Target, the type IV pilus assembly protein PilM from Clostridium: MDFSKVKDLMNVDISDLKNKIRNKPIEKKPVKKKELNRKVVSFDFGSDTTKVVVGKYYKDQLEIERLITAKTPVDAVGDGNILNQDVMTVFLEQLLNNNKINIKDAICTNNSTSVINREVVIPAVQEDELSTVVKYEIQQYLPINMDDYVIQQSILDRFQVESKLKFKTLVITYPEKLAMKYYKLLTNSNLKPLALDISYNSLNKLVNYSNKVNDEAYSTEETLAFIDMGASTLSVSIYKDGKFEFTRLIKSGGANIDGALSRAMGISLEVAEDIKKNKGDLSVSSDNEDSSNRIIRDVVDEWIMELERIIQFYRNKKVGNSIDKIFLYGGSSNLKGIERYIFNKFSIPTSKVRTMGNVNLNLKIATETIEQYLNVIGSIIRL

Starting design, a 65-residue minibinder: SAKEAFQELAQRASRLSRREVRRRARRIYREYRARGYEVEDLQFILWAAFSLQGFYFYFDFDDDD

A model of the two together, with the target as the first chain:
Amino acid sequence: MDFSKVKDLMNVDISDLKNKIRNKPIEKKPVKKKELNRKVVSFDFGSDTTKVVVGKYYKDQLEIERLITAKTPVDAVGDGNILNQDVMTVFLEQLLNNNKINIKDAICTNNSTSVINREVVIPAVQEDELSTVVKYEIQQYLPINMDDYVIQQSILDRFQVESKLKFKTLVITYPEKLAMKYYKLLTNSNLKPLALDISYNSLNKLVNYSNKVNDEAYSTEETLAFIDMGASTLSVSIYKDGKFEFTRLIKSGGANIDGALSRAMGISLEVAEDIKKNKGDLSVSSDNEDSSNRIIRDVVDEWIMELERIIQFYRNKKVGNSIDKIFLYGGSSNLKGIERYIFNKFSIPTSKVRTMGNVNLNLKIATETIEQYLNVIGSIIRL
Amino acid sequence: SAKEAFQELAQRASRLSRREVRRRARRIYREYRARGYEVEDLQFILWAAFSLQGFYFYFDFDDDD
Repeated sequence: MDFSKVKDLMNVDISDLKNKIRNKPIEKKPVKKKELNRKVVSFDFGSDTTKVVVGKYYKDQLEIERLITAKTPVDAVGDGNILNQDVMTVFLEQLLNNNKINIKDAICTNNSTSVINREVVIPAVQEDELSTVVKYEIQQYLPINMDDYVIQQSILDRFQVESKLKFKTLVITYPEKLAMKYYKLLTNSNLKPLALDISYNSLNKLVNYSNKVNDEAYSTEETLAFIDMGASTLSVSIYKDGKFEFTRLIKSGGANIDGALSRAMGISLEVAEDIKKNKGDLSVSSDNEDSSNRIIRDVVDEWIMELERIIQFYRNKKVGNSIDKIFLYGGSSNLKGIERYIFNKFSIPTSKVRTMGNVNLNLKIATETIEQYLNVIGSIIRL
Repeated sequence: SAKEAFQELAQRASRLSRREVRRRARRIYREYRARGYEVEDLQFILWAAFSLQGFYFYFDFDDDD
């Protein structure tokens, strides 16, 4: 469909479109289908560590059998981008062999600032026109070549403005070359790619499925922020009444701390990471902290500045918006004192995720906790 | 194009049975194979179209189908 046809659709009186849509047969609920009744393996190929889950989602039961962490090869992944395809292929083959993973049905979830999501409002259109109208609207916001992206959309809400029916639509643009790199990574290792997911969508599925965090059910009208504190990025996802509101990425993470320490102290990234994990403590008074802790705090303070901008953006979207609780997960949530530090900056109760509701763990997984695996666990959930 | 055809099917998939989705996907696959698309390209296009919709499928693109 060319752009002149799209413009014509955009100028049509919504009352006429609404009548055409209302006169269509009501979309029947999908017939409940037998879900895949076998184990899958899911991967989160992070810049520092790769997280792996072996589990099953069947008849609304989420069972986790294995949680595996492996060190990602240095410089092989950055900001969710595969920087060295050959190294990652060898790594994945070794990971599968060393852990005796014979399951072939595979899922990936990742997070990247190259993935763009936007909420757009469009006039109500027939389903076969939805993709074209969405592409037209996205071009008003983003000067991108649509052929370079996988573009998907979902309708979040249907509402009326002055008798005109509108759709509120979440639009996701995923770089096609990046999707191909993940696809090839799986197929080159003789895995069967089932899905590529985005880490915030994996989290959305888990939050909706669980209905509880840290043994507390979501309160009515409560707004929760979940912060994935990863190596390359921080991902902020906001939920009101357990329903997804929006997400934003901060292009900084634990690797930025490691880099700052490495440069300032003349040490390797491996030594810097060890110092961060073993000597970093945000509860120490800035008057009495050593130079390494000051470097760590300086990077965290940059995260705080970006978090403040995201919080203000959310408050500005609608009168009365606020954030009632912050939940931290991901590797950098293990920085000593981070929960209190964020609380002191924002006056918002802040805690690390300890449990999520309805996640059935195998008893023999006792040495790993789930807070580093939320995205890869959520990626297994299929709607 | 193949990309557009699979994206349109993926958009409708929540309202179709898994059997019907597979049947339509096979029809699209055969059509574009006949137009000269390579197997791996069609498999990737299909996978990308369905991934972010919350469905996961795997398709056996057997020549006998």

The site combined a largely nonpolar patch on the target (Val150, Tyr174, Ala179, Met180, Tyr183, Ala195, Leu196) with polar neighbours such as Gln152 and Glu176. The binder's third helix laid Phe44, Trp47, Ala48, Ser51 and Leu52 across it. Binder Lys3 and Arg15 formed salt bridges with target Glu176 and Glu127, respectively, and binder Tyr56 and Tyr58 rested against the target loop containing Leu194. All structures and binding outcomes here were computed from predicted interfaces, and none was measured.

Candidate 1 put Ser14Gly + Gln43Lys on the binder: predicted binding rose against the starting design. Ser14, in a loop, had only grazed target Pro30, and glycine made no lasting contact. Position 43, in the third helix, brushed target Tyr183 before and after. These contacts did not explain the gain. The pair became the reference, the best design so far and the base for further changes.

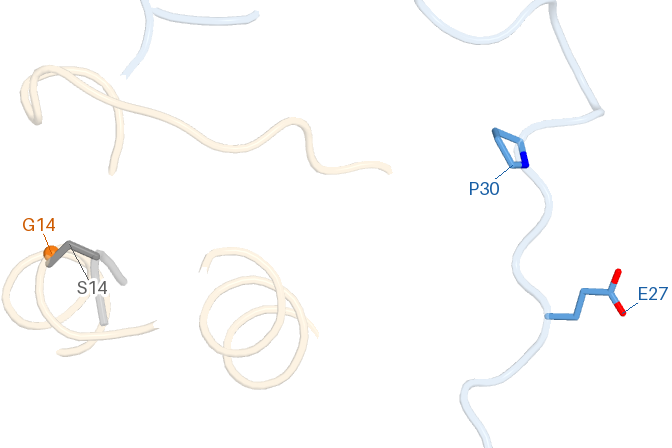
Ser14Gly near target Glu27 and Pro30, with the old side chain gray, the new one orange and target residues blue. Throughout, dashed lines are the polar contacts of just the one model drawn; a bond that most other predictions lack is treated as absent in the text.

Candidate 2 was Ala48Leu + Gln53Ala, and all told it was predicted to bind more strongly. Ala48 had hardly reached target Val150, whereas leucine packed against Val150, Tyr174, Glu176 and Ala179. Further along the helix, Ala53 gave up a hydrogen bond to target Gln152. The binder shifted, bringing its Lys3 and Gln7 onto target Val150. Filling a nonpolar gap may have outweighed the lost bond, though neither change was tested alone. Both were kept.

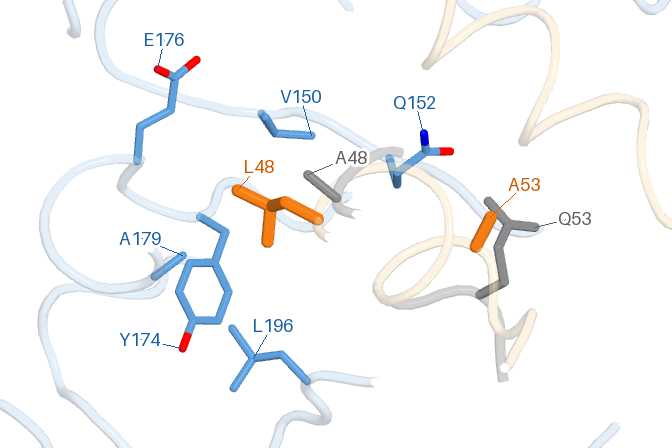
Ala48Leu + Gln53Ala with target Val150, Gln152, Tyr174, Glu176 and Ala179.

Given Glu40Ile + Leu48Tyr, candidate 3, the model expected greatly diminished binding. Isoleucine in the third helix could not keep Glu40's hydrogen bond to target Tyr183. Tyr48 retained leucine's partners and bonded to the backbone of target Tyr174, but the binder moved, and its Lys3 and Gln11 lost hydrogen bonds to the target backbone. The ring may have been too bulky, or the Glu40 bond important. The reference stood.

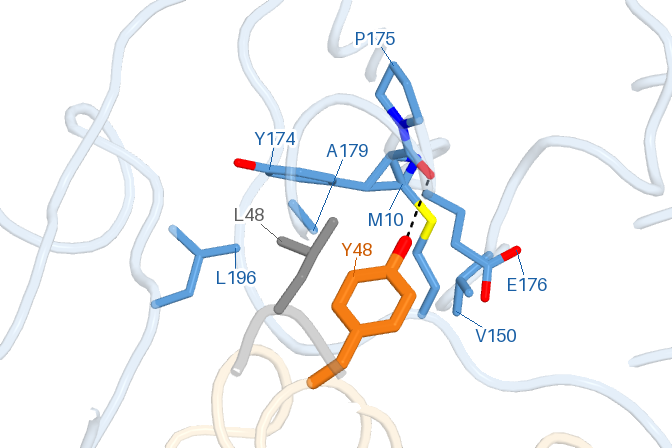
Leu48Tyr among target Val150, Tyr174, Glu176 and Ala179.

When introduced as candidate 4, Gln11Ser + Arg15Met had little effect on predicted binding. In the first helix, the shorter serine lost Gln11's hydrogen bonds to target Gln153. In the following loop, methionine lay against target Glu127 where arginine had made a salt bridge. Those polar contacts seemed dispensable, or were offset by new packing from binder Lys3 and Tyr58. Neither change was kept.

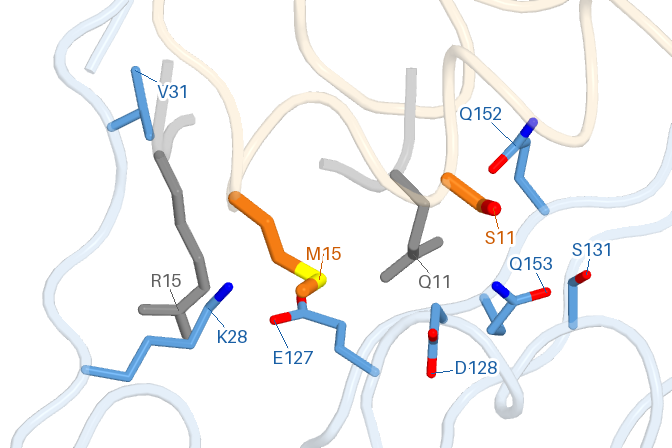
Gln11Ser + Arg15Met with target Glu127, Ser131, Gln152 and Gln153.

With Arg15Lys, candidate 5, the modelled association seemed to hold. Lysine preserved the positive charge and the salt bridge to target Glu127, which probably explained the even result despite some added packing on that residue. The reference kept arginine.

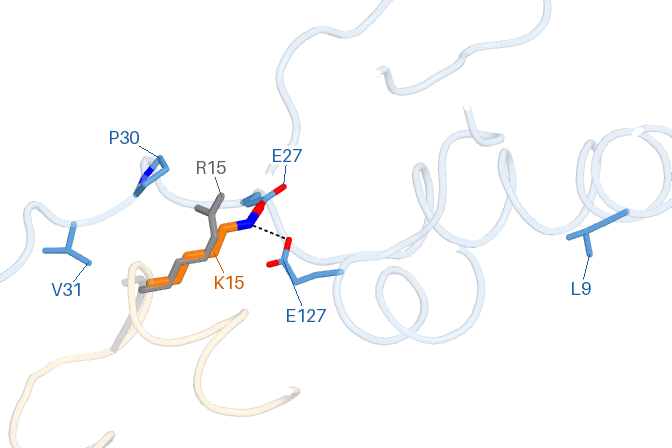
Arg15Lys near target Pro30, Val31 and Glu127.

For candidate 6, Gln11Asn, affinity was estimated to be higher than that of the reference. Glutamine had packed against and hydrogen-bonded to target Gln153. Asparagine, one methylene shorter, bonded to target Gln152 instead. The shorter amide apparently suited the spacing between the first helix and this target strand, and Asn11 was carried forward.

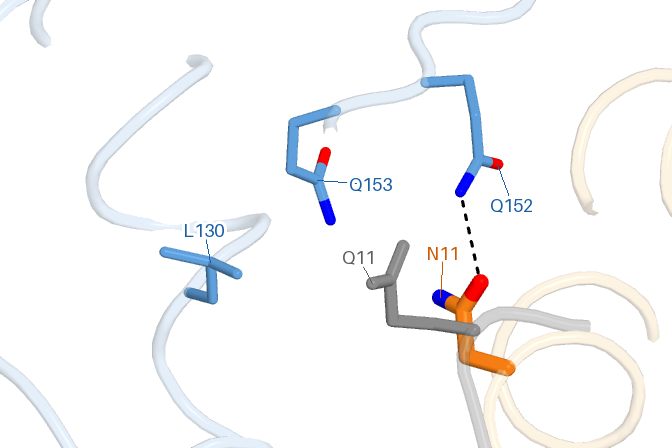
Gln11Asn beside target Leu130, Gln152 and Gln153.

Candidate 7 placed Leu52Ile + Phe55Gly on the binder: predicted binding fell far below the reference. Position 52 traded target Val150 for Ile198. In the loop beyond, glycine lost Phe55's packing on target Lys34 and made a backbone hydrogen bond to target Arg382. The binder shifted, and its Gln7 and Asn11 lost their bonds to target Ile151 and Gln152. Isoleucine's branching near the backbone or a looser loop could have been responsible. Both were dropped.

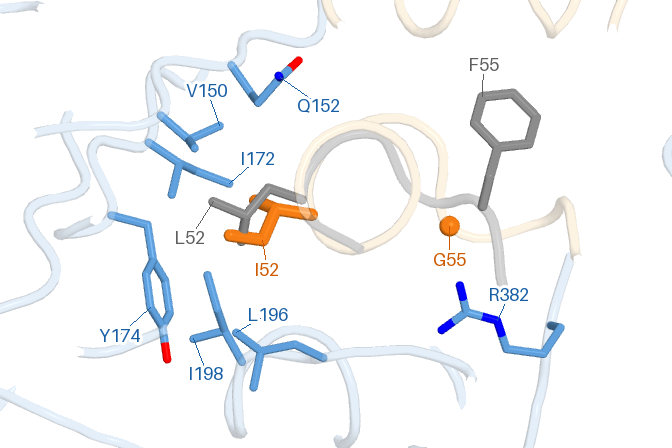
Leu52Ile + Phe55Gly with target Val150, Gln152, Tyr174, Ile198 and Arg382.

Candidate 8, Ile45Leu, was on balance predicted to bind no differently. Ile45, in the third helix, had no persistent target contact, and leucine only skimmed target Glu176. The position seemed too peripheral for so mild a swap to matter, and isoleucine stayed.

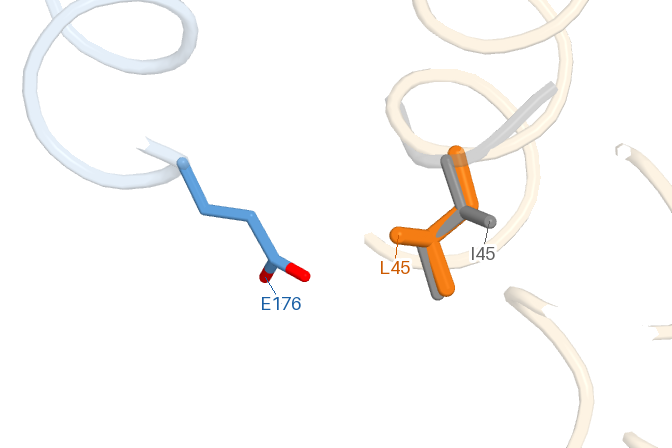
Ile45Leu near target Glu176.

Given Phe44Arg, candidate 9, the model expected much weaker binding. The phenyl ring had covered target Glu176, Ala179, Met180 and Tyr183, while arginine reached only the last two. The binder moved, and its Leu48 left target Ala179. A flexible, charged chain was probably a poor substitute for a flat nonpolar ring on this target helix, even with a glutamate nearby. Phe44 stayed.

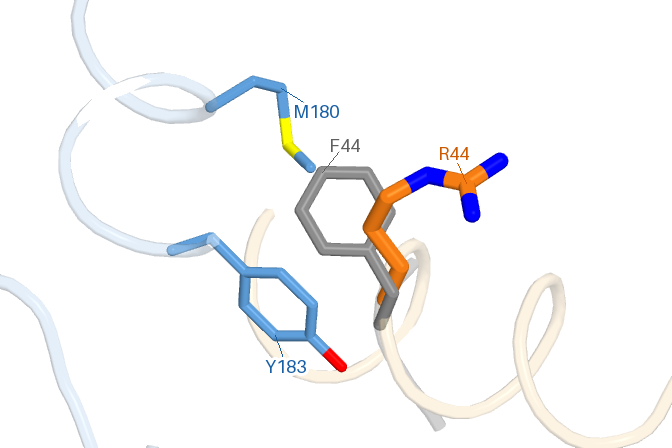
Phe44Arg with target Met180 and Tyr183, the old binder laid onto the new pose.

Introduced as candidate 10, Asn11Glu + Phe57Asp severely impaired predicted binding. Position 11 switched its hydrogen bond from target Gln152 to Gln153, and loop position 57 lost its backbone pairing with target Leu194. Either loss, or the added negative charge, might have accounted for the drop. The pair was discarded.

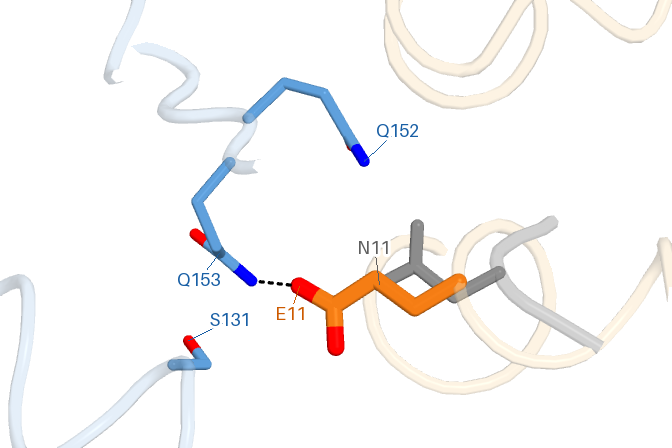
Asn11Glu beside target Ser131, Gln152 and Gln153.

With Ala53Phe, candidate 11, the modelled association seemed to deteriorate sharply. Alanine had just brushed target Gln152, whereas the ring packed against Gln152, Ile172, Tyr174 and Ile198. The binder resettled, however, and its Gln7, Asn11 and Glu40 lost their hydrogen bonds. Making room for the ring apparently cost more than its contacts returned. Alanine stayed.

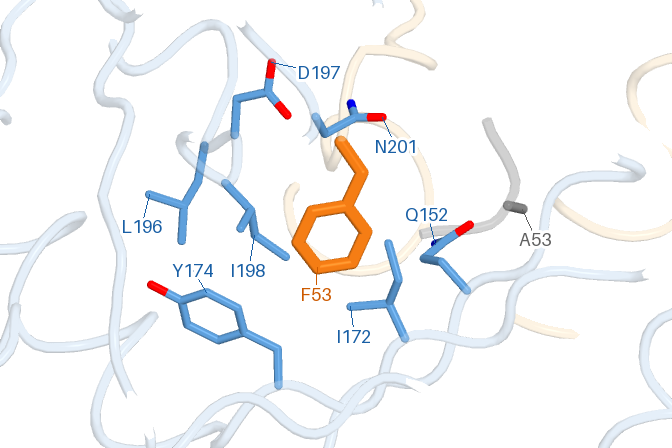
Ala53Phe with target Gln152, Ile172, Tyr174 and Ile198, the old binder laid onto the new pose.

For candidate 12, Asn11Lys + Phe44Tyr, estimated affinity was far lower than that of the reference. Lys11 bonded to target Ser131 in place of Gln152, and Tyr44 lost the packing on target Glu176 and Ala179. In the shifted pose, binder Lys3 and Gln7 let go of the target backbone. Even an added hydroxyl may have been unwelcome at position 44, but its effect could not be separated from the lysine's. Neither was kept.

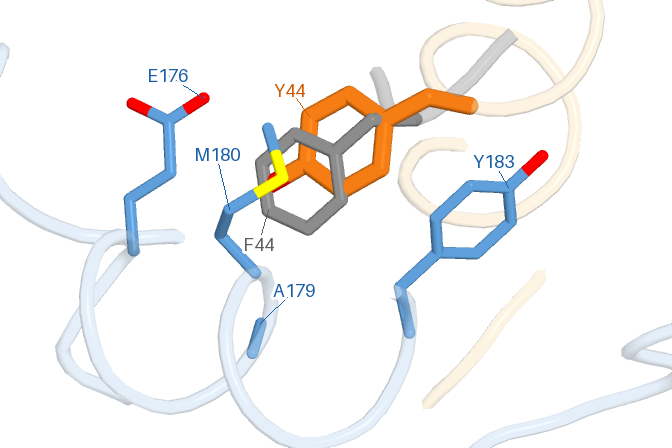
Phe44Tyr with target Glu176, Ala179, Met180 and Tyr183.

Candidate 13 put Phe44Lys on the binder: computed binding was down steeply against the reference. Like arginine, lysine held only target Met180 and Tyr183, and the binder moved, separating its Leu48 from target Ala179 and its Asn11 from target Gln152. The repeated pattern suggested that Phe44 helped seat the whole binder, and it was retained.

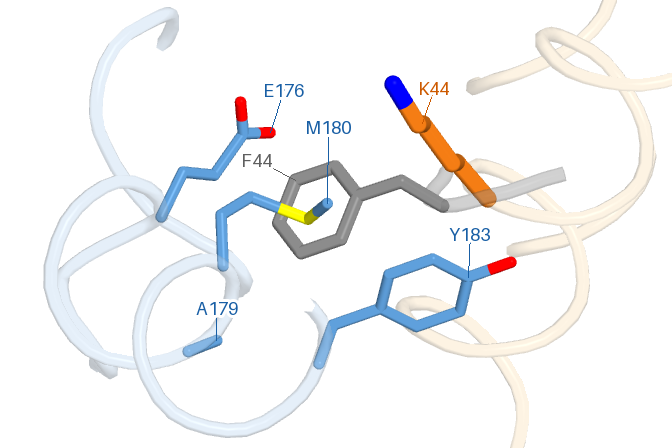
Phe44Lys with target Glu176, Ala179, Met180 and Tyr183.

Candidate 14, Lys43Val + Leu52Ile, was overall predicted to bind far more weakly. Valine, like lysine, scarcely met target Tyr183. Ile52 again lost target Val150, the pose changed, and binder Asn11 and Glu40 lost their hydrogen bonds. The echo of candidate 7 cast suspicion on isoleucine without isolating it, and valine's low helix propensity could also have contributed. The reference was unchanged.

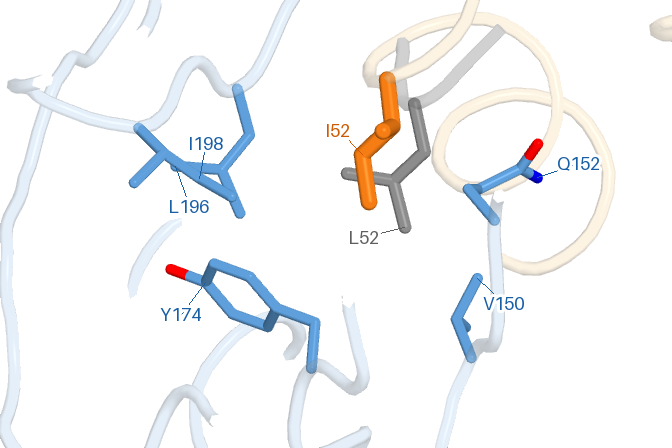
Leu52Ile among target Val150, Gln152, Tyr174, Leu196 and Ile198.

Given Arg18Asp + Phe57Tyr, candidate 15, the model expected improved binding. Arg18, in the second helix, had only grazed target Lys34. Aspartate packed against target Lys33 and Lys34, forming a salt bridge with the former and a hydrogen bond to the latter's backbone. The backbones of binder Ala13 and Leu16 also engaged Lys33. Tyr57 lost the backbone pairing with target Leu194 and made only light contact. Charge complementarity with the lysine-rich loop was a plausible cause, though untested alone. Both changes entered the reference.

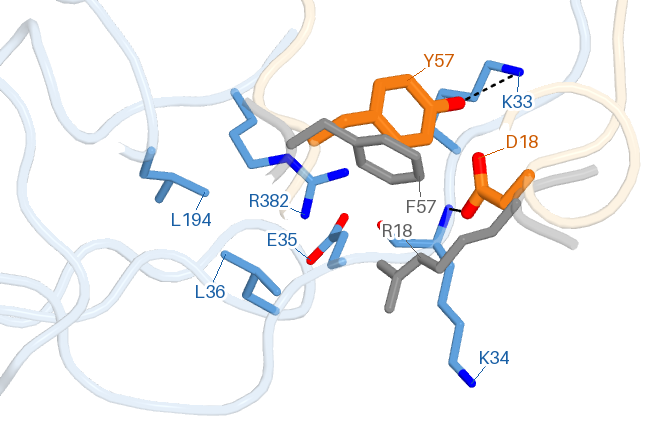
Arg18Asp + Phe57Tyr with target Lys33, Lys34 and Leu194.

When introduced as candidate 16, Asp18Tyr + Leu52Glu greatly impaired predicted binding. Tyr18 lay against target Val31 and Lys34 but gave up the salt bridge to Lys33. Glu52 left target Gln152 and Tyr174 and paired with target Lys135 as the binder shifted, while binder Gln7, Asn11 and Ala13 lost hydrogen bonds. The new salt bridge apparently could not repay these losses, and the pair was dropped.

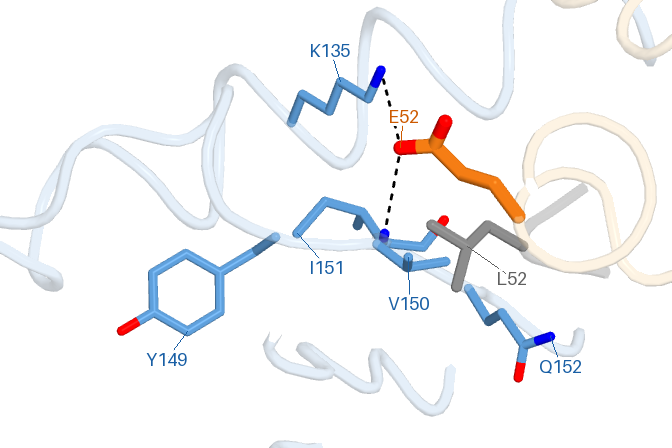
Leu52Glu with target Lys135, Val150, Ile151 and Gln152, the old binder laid onto the new pose.

The best design was candidate 15, carrying Gln11Asn + Ser14Gly + Arg18Asp + Gln43Lys + Ala48Leu + Gln53Ala + Phe57Tyr. It was predicted to bind far better than the start, and its interface was modelled with confidence.

Final sequence: SAKEAFQELANRAGRLSDREVRRRARRIYREYRARGYEVEDLKFILWLAFSLAGFYYYFDFDDDD

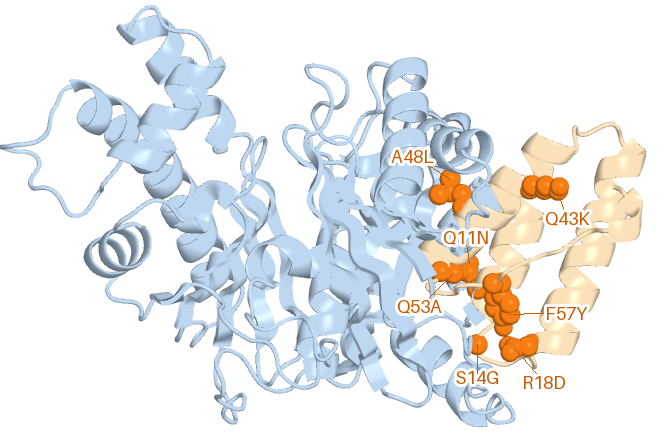
The final complex, with the target pale blue, the binder pale orange and side chains that differ from the start as orange spheres.

The predictions favored a nonpolar face on the binder's third helix: phenylalanine at 44 against the target helix from Glu176 to Tyr183, leucines at 48 and 52 over target Val150, and a small residue at 53. Binder Trp47, Ser51 and Tyr56 covered the area around target Ala195, but were never varied. Around this core, the favored designs had Lys3, Gln7 and a short amide at 11 hydrogen-bonding along the target from Asp147 to Gln152, Glu40 bonding to target Tyr183, and finally an acidic residue at 18 facing target Lys33. Binder positions 15 and 45 tolerated conservative swaps.

The predictions most clearly disfavored a positive side chain at 44 and a large ring at 53. Tyrosine at 44 or 48, isoleucine or glutamate at 52, and a charge at 11 also fared badly, though only tested in pairs. Most large predicted losses came with a displaced binder and broken first-helix hydrogen bonds, so new local contacts seemed worth having only when that helix stayed engaged with the target strand around Gln152.